# Recognition of a DUF4180 protein by a minibinder

A lone tryptophan, set in a helix, was the bulkiest residue of the site examined here. The target was a DUF4180 domain-containing protein from Nonomuraea, and the binder was a 66-residue helical miniprotein.

Target sequence: MDAVYVYEEDGEPLRGADDALDLIAAAWAAGAAWVAVPAHRLHDDFFRLHTGVAGEMAQKFVNYRRGLAIVGDVSRHAVAGSAFQAWVHESNRGSHLWFVDDLPGLAARLVPAGGGEAGTQASSR

Starting binder: GIPLSPEPLTEEEVRLIREVIARFVRRFPEAEEGLRYYVEALERGEGVSPVQMRLLYVELEEELAQ

Folding the sequences together gives this model.
């Protein structure tokens, strides 16, 4: 199972390629292949495609062979029929940027496909 | 959501995407830096999928319509 670096709940909004590089460096130092970032840590520009924030950040993770997981509820940005909602769906079909509800969900996605695996050990709910 | 696999961008789609980007930057000059990411991806032909480029087009047209 790939190690995950879970980013801090508090701090300045993350908004660009330099922030992505900092996260990637922290993941490398921790021996993690994935960085989990709480959705509320992202500057609102991340959720507006034309700002380039999401694309630039995601591209850095691809370039350095790391994954980025946005954890939590993004529904206020993913209004039904919106370009961002569709982008979430497209990203989740890939291998480098995922939007997941919680850390147990991320952990479940990272388990390699195979029979006989135990269920997740997530807390209730 | 839109779960469809994307077809490659046609030449006409590339022109339309470049045009909407230019219109958006004329109205919102501060957006040029973020949109440069997409312009460079179009020039390389990689880095941003056809689906993502089409989604950008939709977002820019929606913002321009405000």

All structures and outcomes were computed, and none was measured by experiment. Each trial applied script-chosen substitutions to the working design, the best sequence so far. Only a variant that ranked higher was carried forward. Residues belong to the binder unless marked as the target's.

## Trial 1

I2D and P3E in the opening loop accompanied Q52D in helix 3. The starting binder had no reliable pose from which to read contacts. Relative to that baseline, the substitutions lowered predicted affinity. The variant was also placed uncertainly, so no contact explained the cost of the added acids.

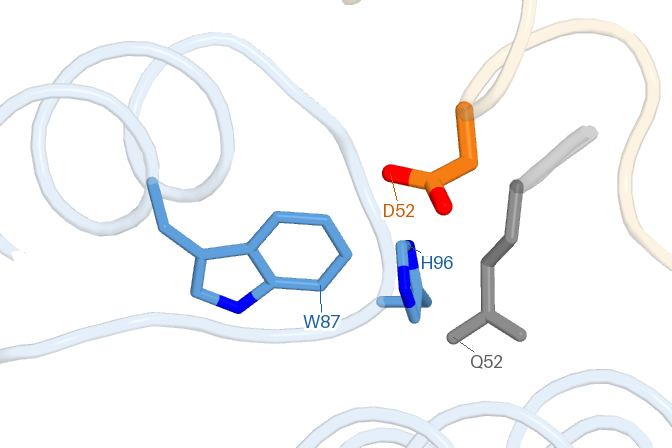
Q52D near target W87 and H96, with the old binder laid onto the new pose, the old side chain gray, the new one orange and target residues blue. These views use one predicted model apiece and draw its polar contacts as dashes; the text follows the consensus of the predictions, so the two can differ.

## Trial 2

Y37F removed a hydroxyl from a helix 2 tyrosine whose contacts were likewise unknown. In the model, it seemed to help binding and was kept. The binder now took a defined position, with F37 against target G55 and E56. Glycine leaves a helix surface exposed, and a wholly nonpolar ring may have lain there more readily.

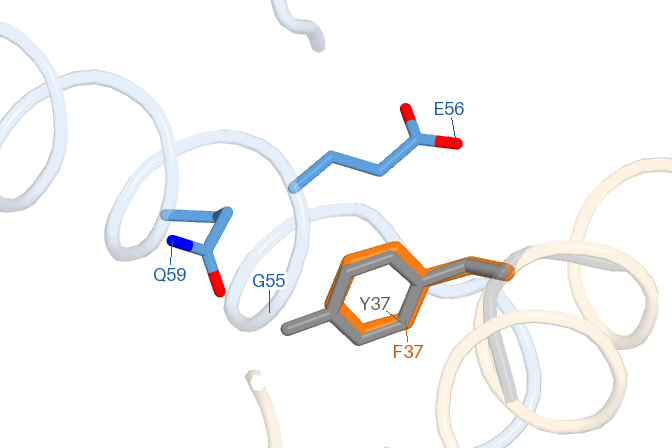
Y37F beside target G55, E56 and Q59.

## Trial 3

F24L in helix 1 came with Q52L and L56H in helix 3. F24 had touched target H50, Q52 target W87, and L56 target L49 and H50. The prediction was a much worse binder. No dependable pose remained, perhaps because both the histidine and tryptophan regions of the site were disturbed together.

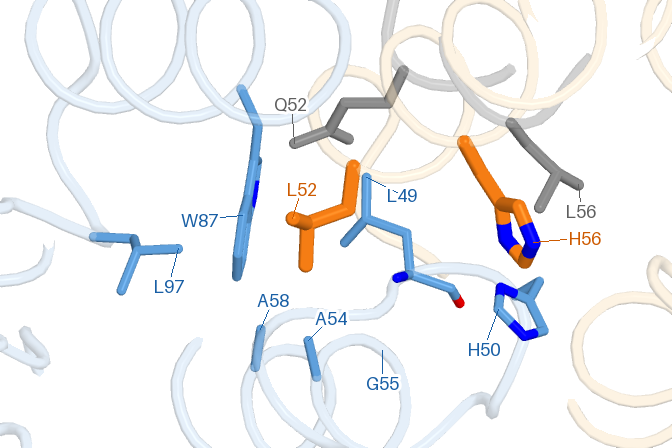
L56H and Q52L with target residues including L49, H50 and W87.

## Trial 4

E7S in the opening loop, L16A in helix 1 and R44K in helix 2 replaced residues without lasting target contacts. Together they raised predicted affinity and entered the working design. The new residues also stayed clear of the target, leaving the gain unexplained by contacts.

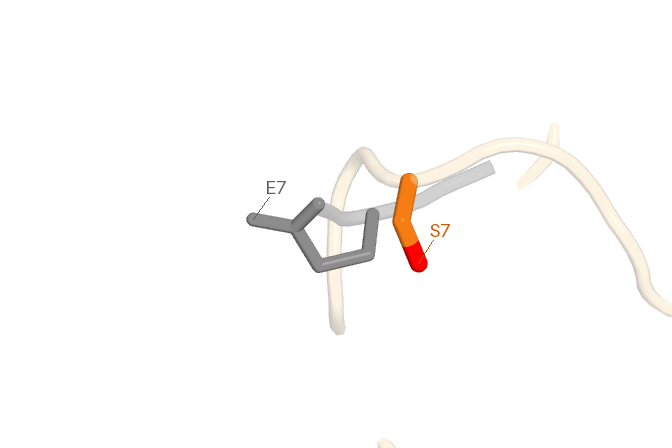
E7S, with no target residue near enough to draw.

## Trial 5

L60T replaced a helix 3 leucine that rested on target H50. It appeared to hurt modelled binding severely, and the binder could no longer be placed reliably. Threonine is shorter, more polar and branched near the backbone, so it may have both uncovered the histidine and weakened the helix.

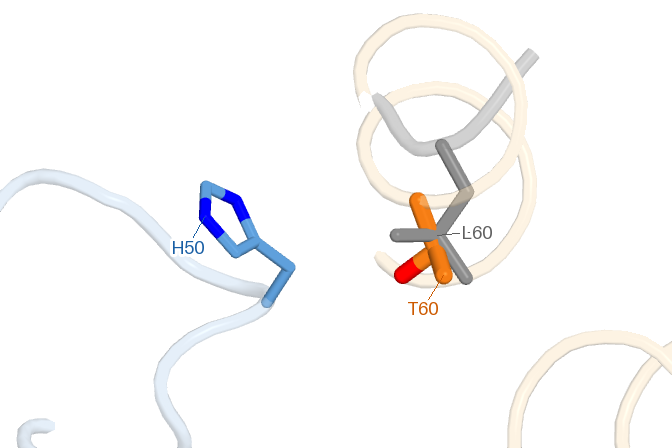
L60T beside target H50.

## Trial 6

Y38Q in helix 2 was paired with V51R in helix 3. Y38 had lain against target L49 and H50 and hydrogen-bonded to that leucine's backbone, while V51 touched target E90. The pair gave a far poorer predicted binder, with no settled pose. Loss of the aromatic ring was a plausible cause, although the arginine could also have contributed.

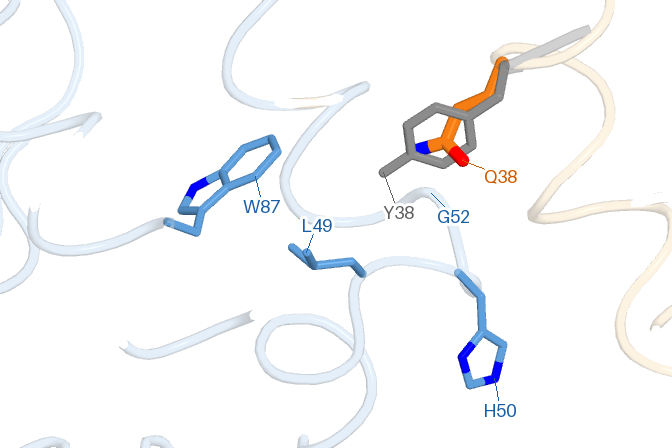
Y38Q laid onto the earlier pose, with target L49, H50, G52 and W87.

## Trial 7

F24N, Y38F and V48M were made together. F24 had met target H50, Y38 had bonded to the backbone of target L49, and loop residue V48 had no regular partner. Computed affinity fell below that of the working design.

The pose shifted, placing F38 on target L49, G55 and W87, and M48 on the same tryptophan. N24 only grazed target H50, L56 lost it, and E33 approached the like-charged target E56. Poorer coverage of the histidine may have outweighed the new packing.

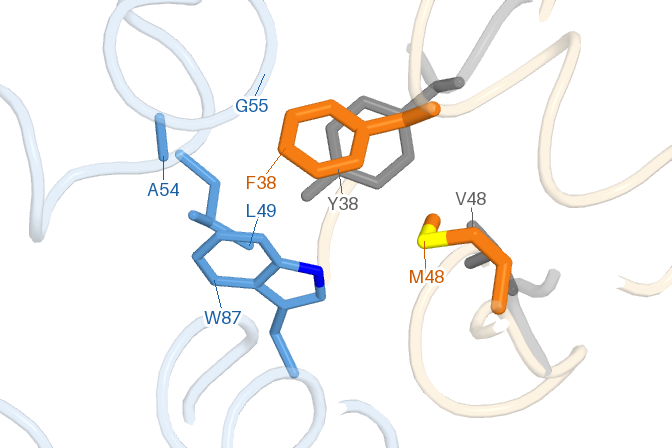
Y38F and V48M near target L49, G55 and W87, with the old binder laid onto the new pose.

## Trial 8

L4M accompanied L55V and E59N in helix 3. Loop residue L4 had brushed target A86, and L55 had covered target A86 and W87. E59 had touched target R48 and L49 and hydrogen-bonded to the target L49 and H50 backbone and the histidine ring. Predicted binding suffered greatly.

M4 grazed target A86 and H89, and V55 moved to target L49 and A83. Of the hydrogen bonds, N59 kept only that to the target H50 backbone. A short, neutral amide probably replaced the carboxylate poorly, though its effect was not isolated.

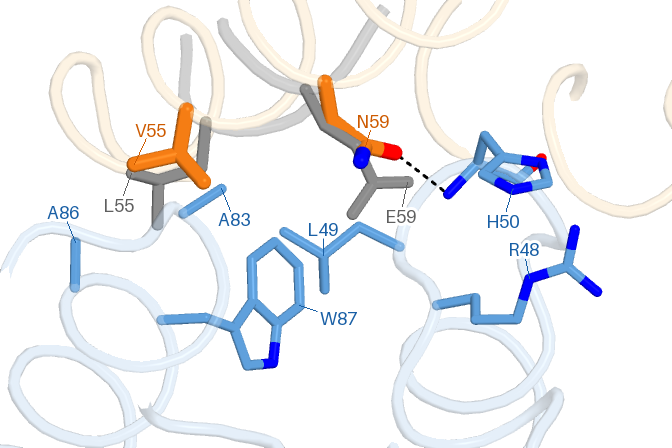
E59N and L55V with target R48, L49, H50, A83, A86 and W87.

## Trial 9

A41G removed a helix 2 methyl group that had no persistent target contact. The computation indicated a better binder, and the substitution was retained. G41 had no such contact either, and glycine usually destabilizes helices, so the improvement had no evident explanation.

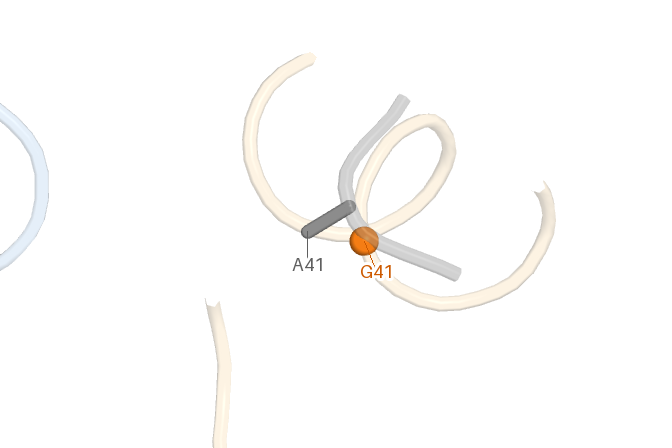
A41G, with no target residue close enough to show.

## Trial 10

L55V, now alone, shortened the side chain lying on target A86 and W87. Against the working design, it sharply lowered predicted affinity and left the pose uncertain. Valine's branching next to the backbone may have suited this closely packed helical position badly, and could also have contributed to the loss in trial 8.

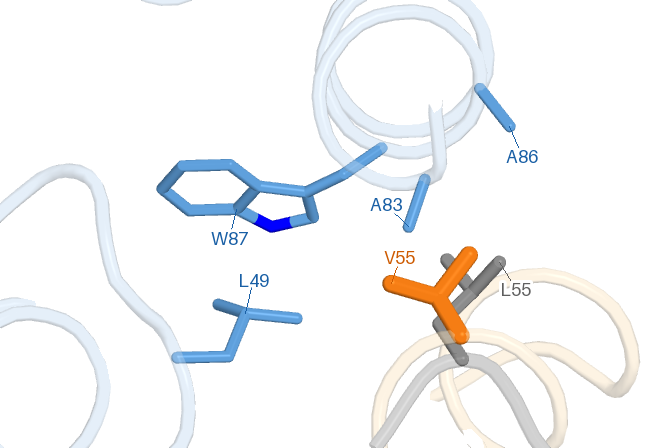
L55V among target L49, A83, A86 and W87.

## Trial 11

F24L alone exchanged the ring that touched target H50 for an aliphatic side chain. It seemed to hurt binding in the model. L24 still reached the histidine, but the pose shifted, and Y38 and L56 lost their contacts with it as E63 gained one. A flat ring at position 24 probably supported a better arrangement around target H50.

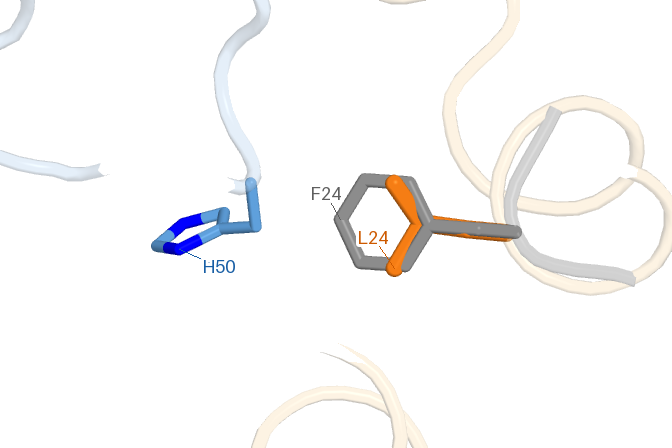
F24L beside target H50, with the old binder laid onto the new pose.

## Trial 12

I2P and P6S in the opening loop came with E40R in helix 2 and L55A. Of the old residues, only L55 had steadily touched the target, at A86 and W87. The result was a better predicted binder, and all four were kept.

R40 formed a salt bridge with target E56, A55 sat against target A83, and S49 gained a hydrogen bond to target E90. P2 and S6 stayed off the interface. The charge reversal plausibly helped, and alanine, unlike valine, favors a helix, but neither was tested separately.

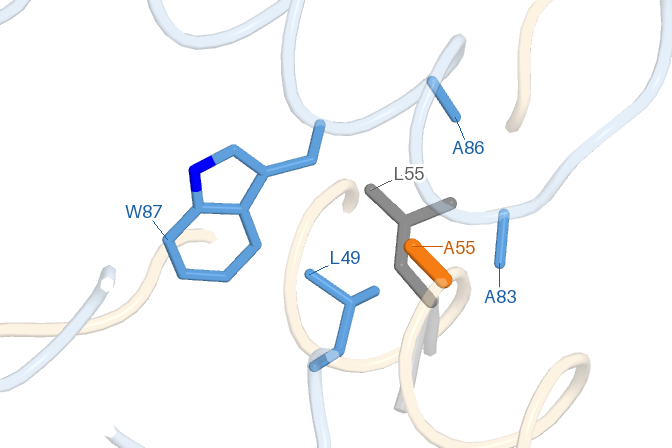
L55A among target L49, A83, A86 and W87.

## Trial 13

E59L replaced the glutamate that hydrogen-bonded to target L49 and H50. Predicted affinity dropped far below the baseline. L59 found nonpolar contacts with target L49, A83 and F84, but the hydrogen bonds vanished, as did the R40 salt bridge. Together with the E59N variant, this suggested that the target's backbone NH groups needed an acceptor with glutamate's reach or charge.

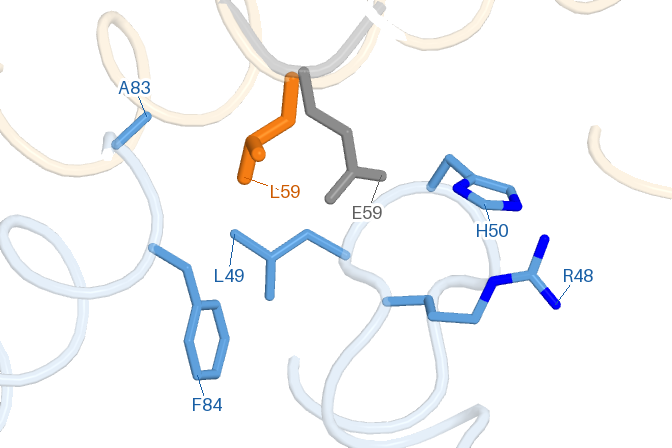
E59L with target R48, L49, H50, A83 and F84.

## Trial 14

F24H and Y38F altered two rings. F24 had touched target H50, while Y38 lay on target L49 and W87 and bonded to the leucine's backbone. The pair appeared to help modelled binding and joined the working design.

In a shifted pose, H24 both touched target H50 and hydrogen-bonded to its backbone. F38 gave up its hydrogen bond and covered target L49, G55 and W87. A31 reached target T51, and R40 traded its salt bridge for a hydrogen bond to target Q59. Y38F had also appeared in the unfavorable trial 7, so a polar ring at position 24 may have made the difference, although other positions differed too.

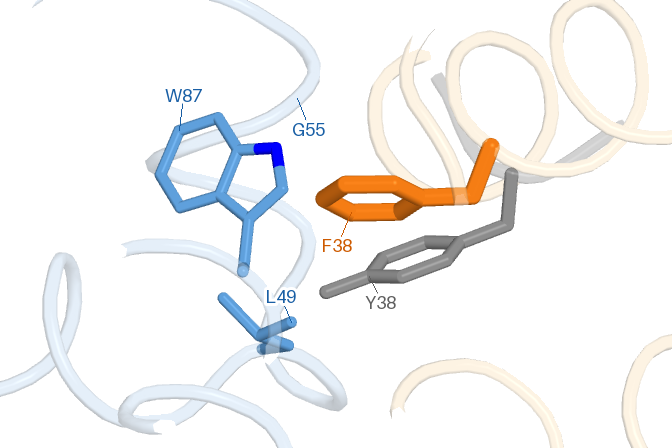
Y38F near target L49, G55 and W87, with the old binder laid onto the new pose.

## Trial 15

L35T changed a helix 2 leucine lying against target H50. The variant was predicted to be a much weaker binder and had no trustworthy pose. As at position 60, threonine probably offered too little nonpolar surface to the histidine.

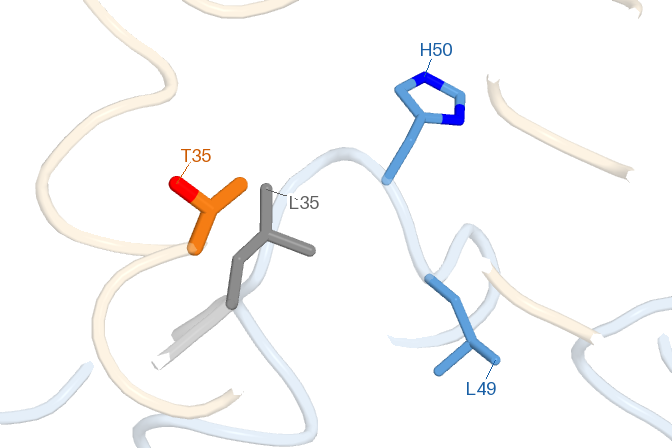
L35T beside target L49 and H50.

## Trial 16

G34R and G47Y enlarged two glycines. G34 in helix 2 had skimmed target G52, G55 and E56, and G47 in a loop had skimmed target W87 and E90. The substitutions greatly lowered computed affinity, and no clear placement survived. Either large side chain might have obstructed the close approach that glycine allowed.

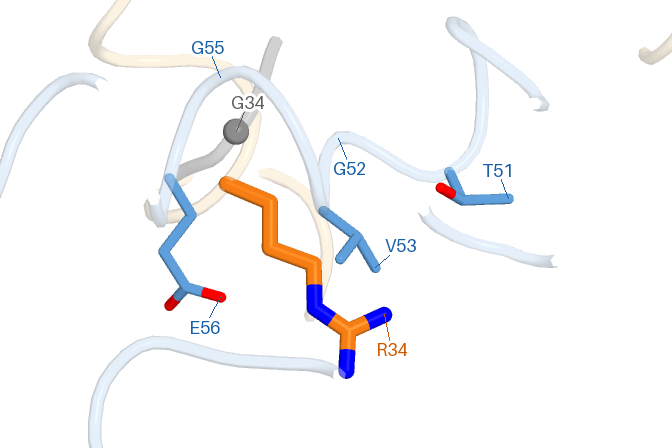
G34R with target T51, G52, V53, G55 and E56.

## Trial 17

L35Q placed an amide where leucine had pressed on target H50. It seemed to damage predicted binding badly. Q35 hydrogen-bonded to the backbone of target L49 and H50, while A31 lost target T51. Since both polar replacements fared poorly, position 35 apparently needed hydrophobic packing, and the new bonds may not have repaid the cost of removing water from the amide.

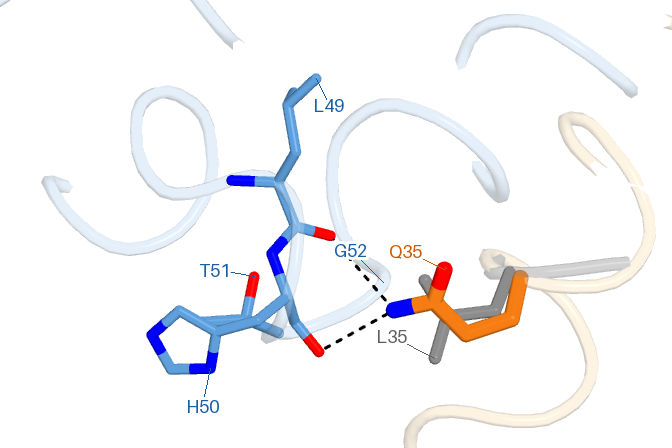
L35Q with target L49, H50, T51 and G52.

## Trial 18

S49L and A55M enlarged a loop serine touching target E90 and the alanine touching target A83. The model indicated a far worse binder. L49 of the binder stayed against target E90, M55 spread over target G81, S82 and A83, and E63 gained a salt bridge with target R48. Leucine beside a carboxylate, or crowding by methionine, may have outweighed these additions.

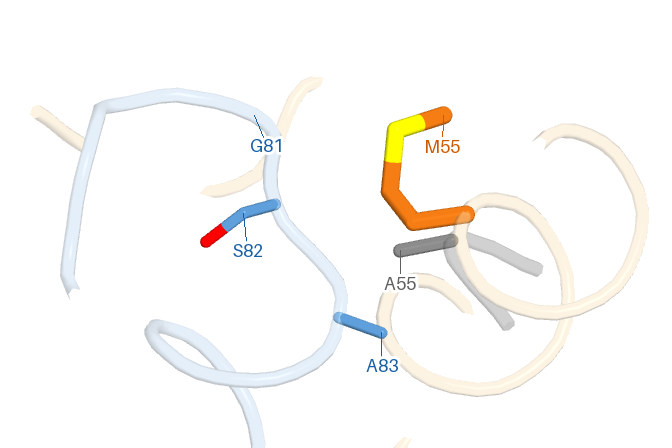
A55M against target G81, S82 and A83.

## Trial 19

G47S, Q52R and E59F were combined. G47 had lightly met target W87 and E90, Q52 had rested on target A86 and W87, and E59 had bonded to the target L49 and H50 backbone. Predicted affinity fell steeply, and the pose became unreliable. Loss of the carboxylate was a likely cause given trial 13, though the other substitutions may have added to it.

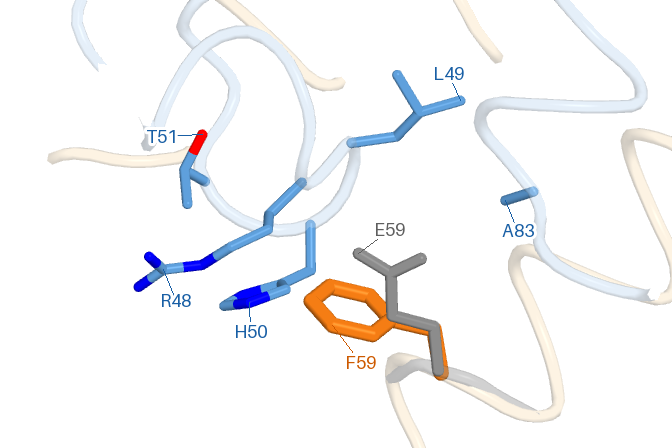
E59F laid onto the earlier pose, with target R48, L49, H50, T51 and A83.

## The final design and the target's preferences

The best design came from trial 14 and ranked far above the start, with a confidently predicted interface. It carried I2P, P6S, E7S, L16A, F24H, Y37F, Y38F, E40R, A41G, R44K and L55A.

Final sequence: GPPLSSSPLTEEEVRAIREVIARHVRRFPEAEEGLRFFVRGLEKGEGVSPVQMRALYVELEEELAQ

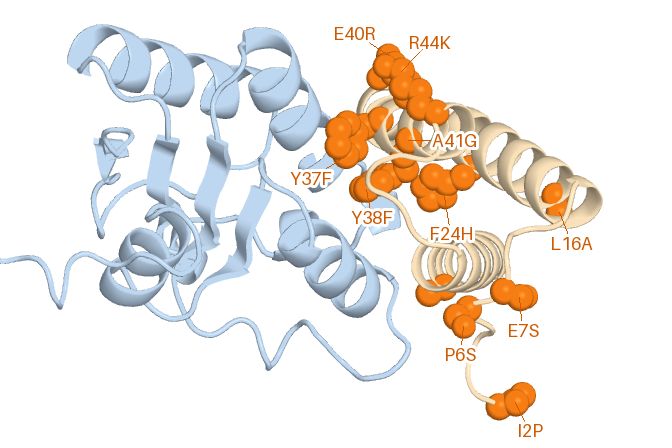
The final complex, with the target pale blue, the binder pale orange and side chains that differ from the start as orange spheres.

The predictions favored a binder that enclosed target H50 and satisfied the backbone around it. Leucines at 35 and 60 supplied nonpolar walls, while glutamate at 59 bonded to the backbone of target L49 and H50. Position 24 did best with a ring, which as histidine also added a hydrogen bond.

Nearby, the favored design laid phenylalanines 37 and 38 over target G55, with F38 extending to target L49 and W87. L56 also covered target L49, Q52 lay on target A86 and W87, and R40 reached target Q59. Position 55 accommodated alanine or leucine.

The predictions argued against polar residues at 35, threonine at 60, valine at 55 and removal of the carboxylate at 59. Bulky replacements for G34, G47 or S49, and methionine at 55, were also suspect, though tested only in combination. Added contacts did not rescue variants that gave up the packing of L35 or the hydrogen bonds of E59 at target H50.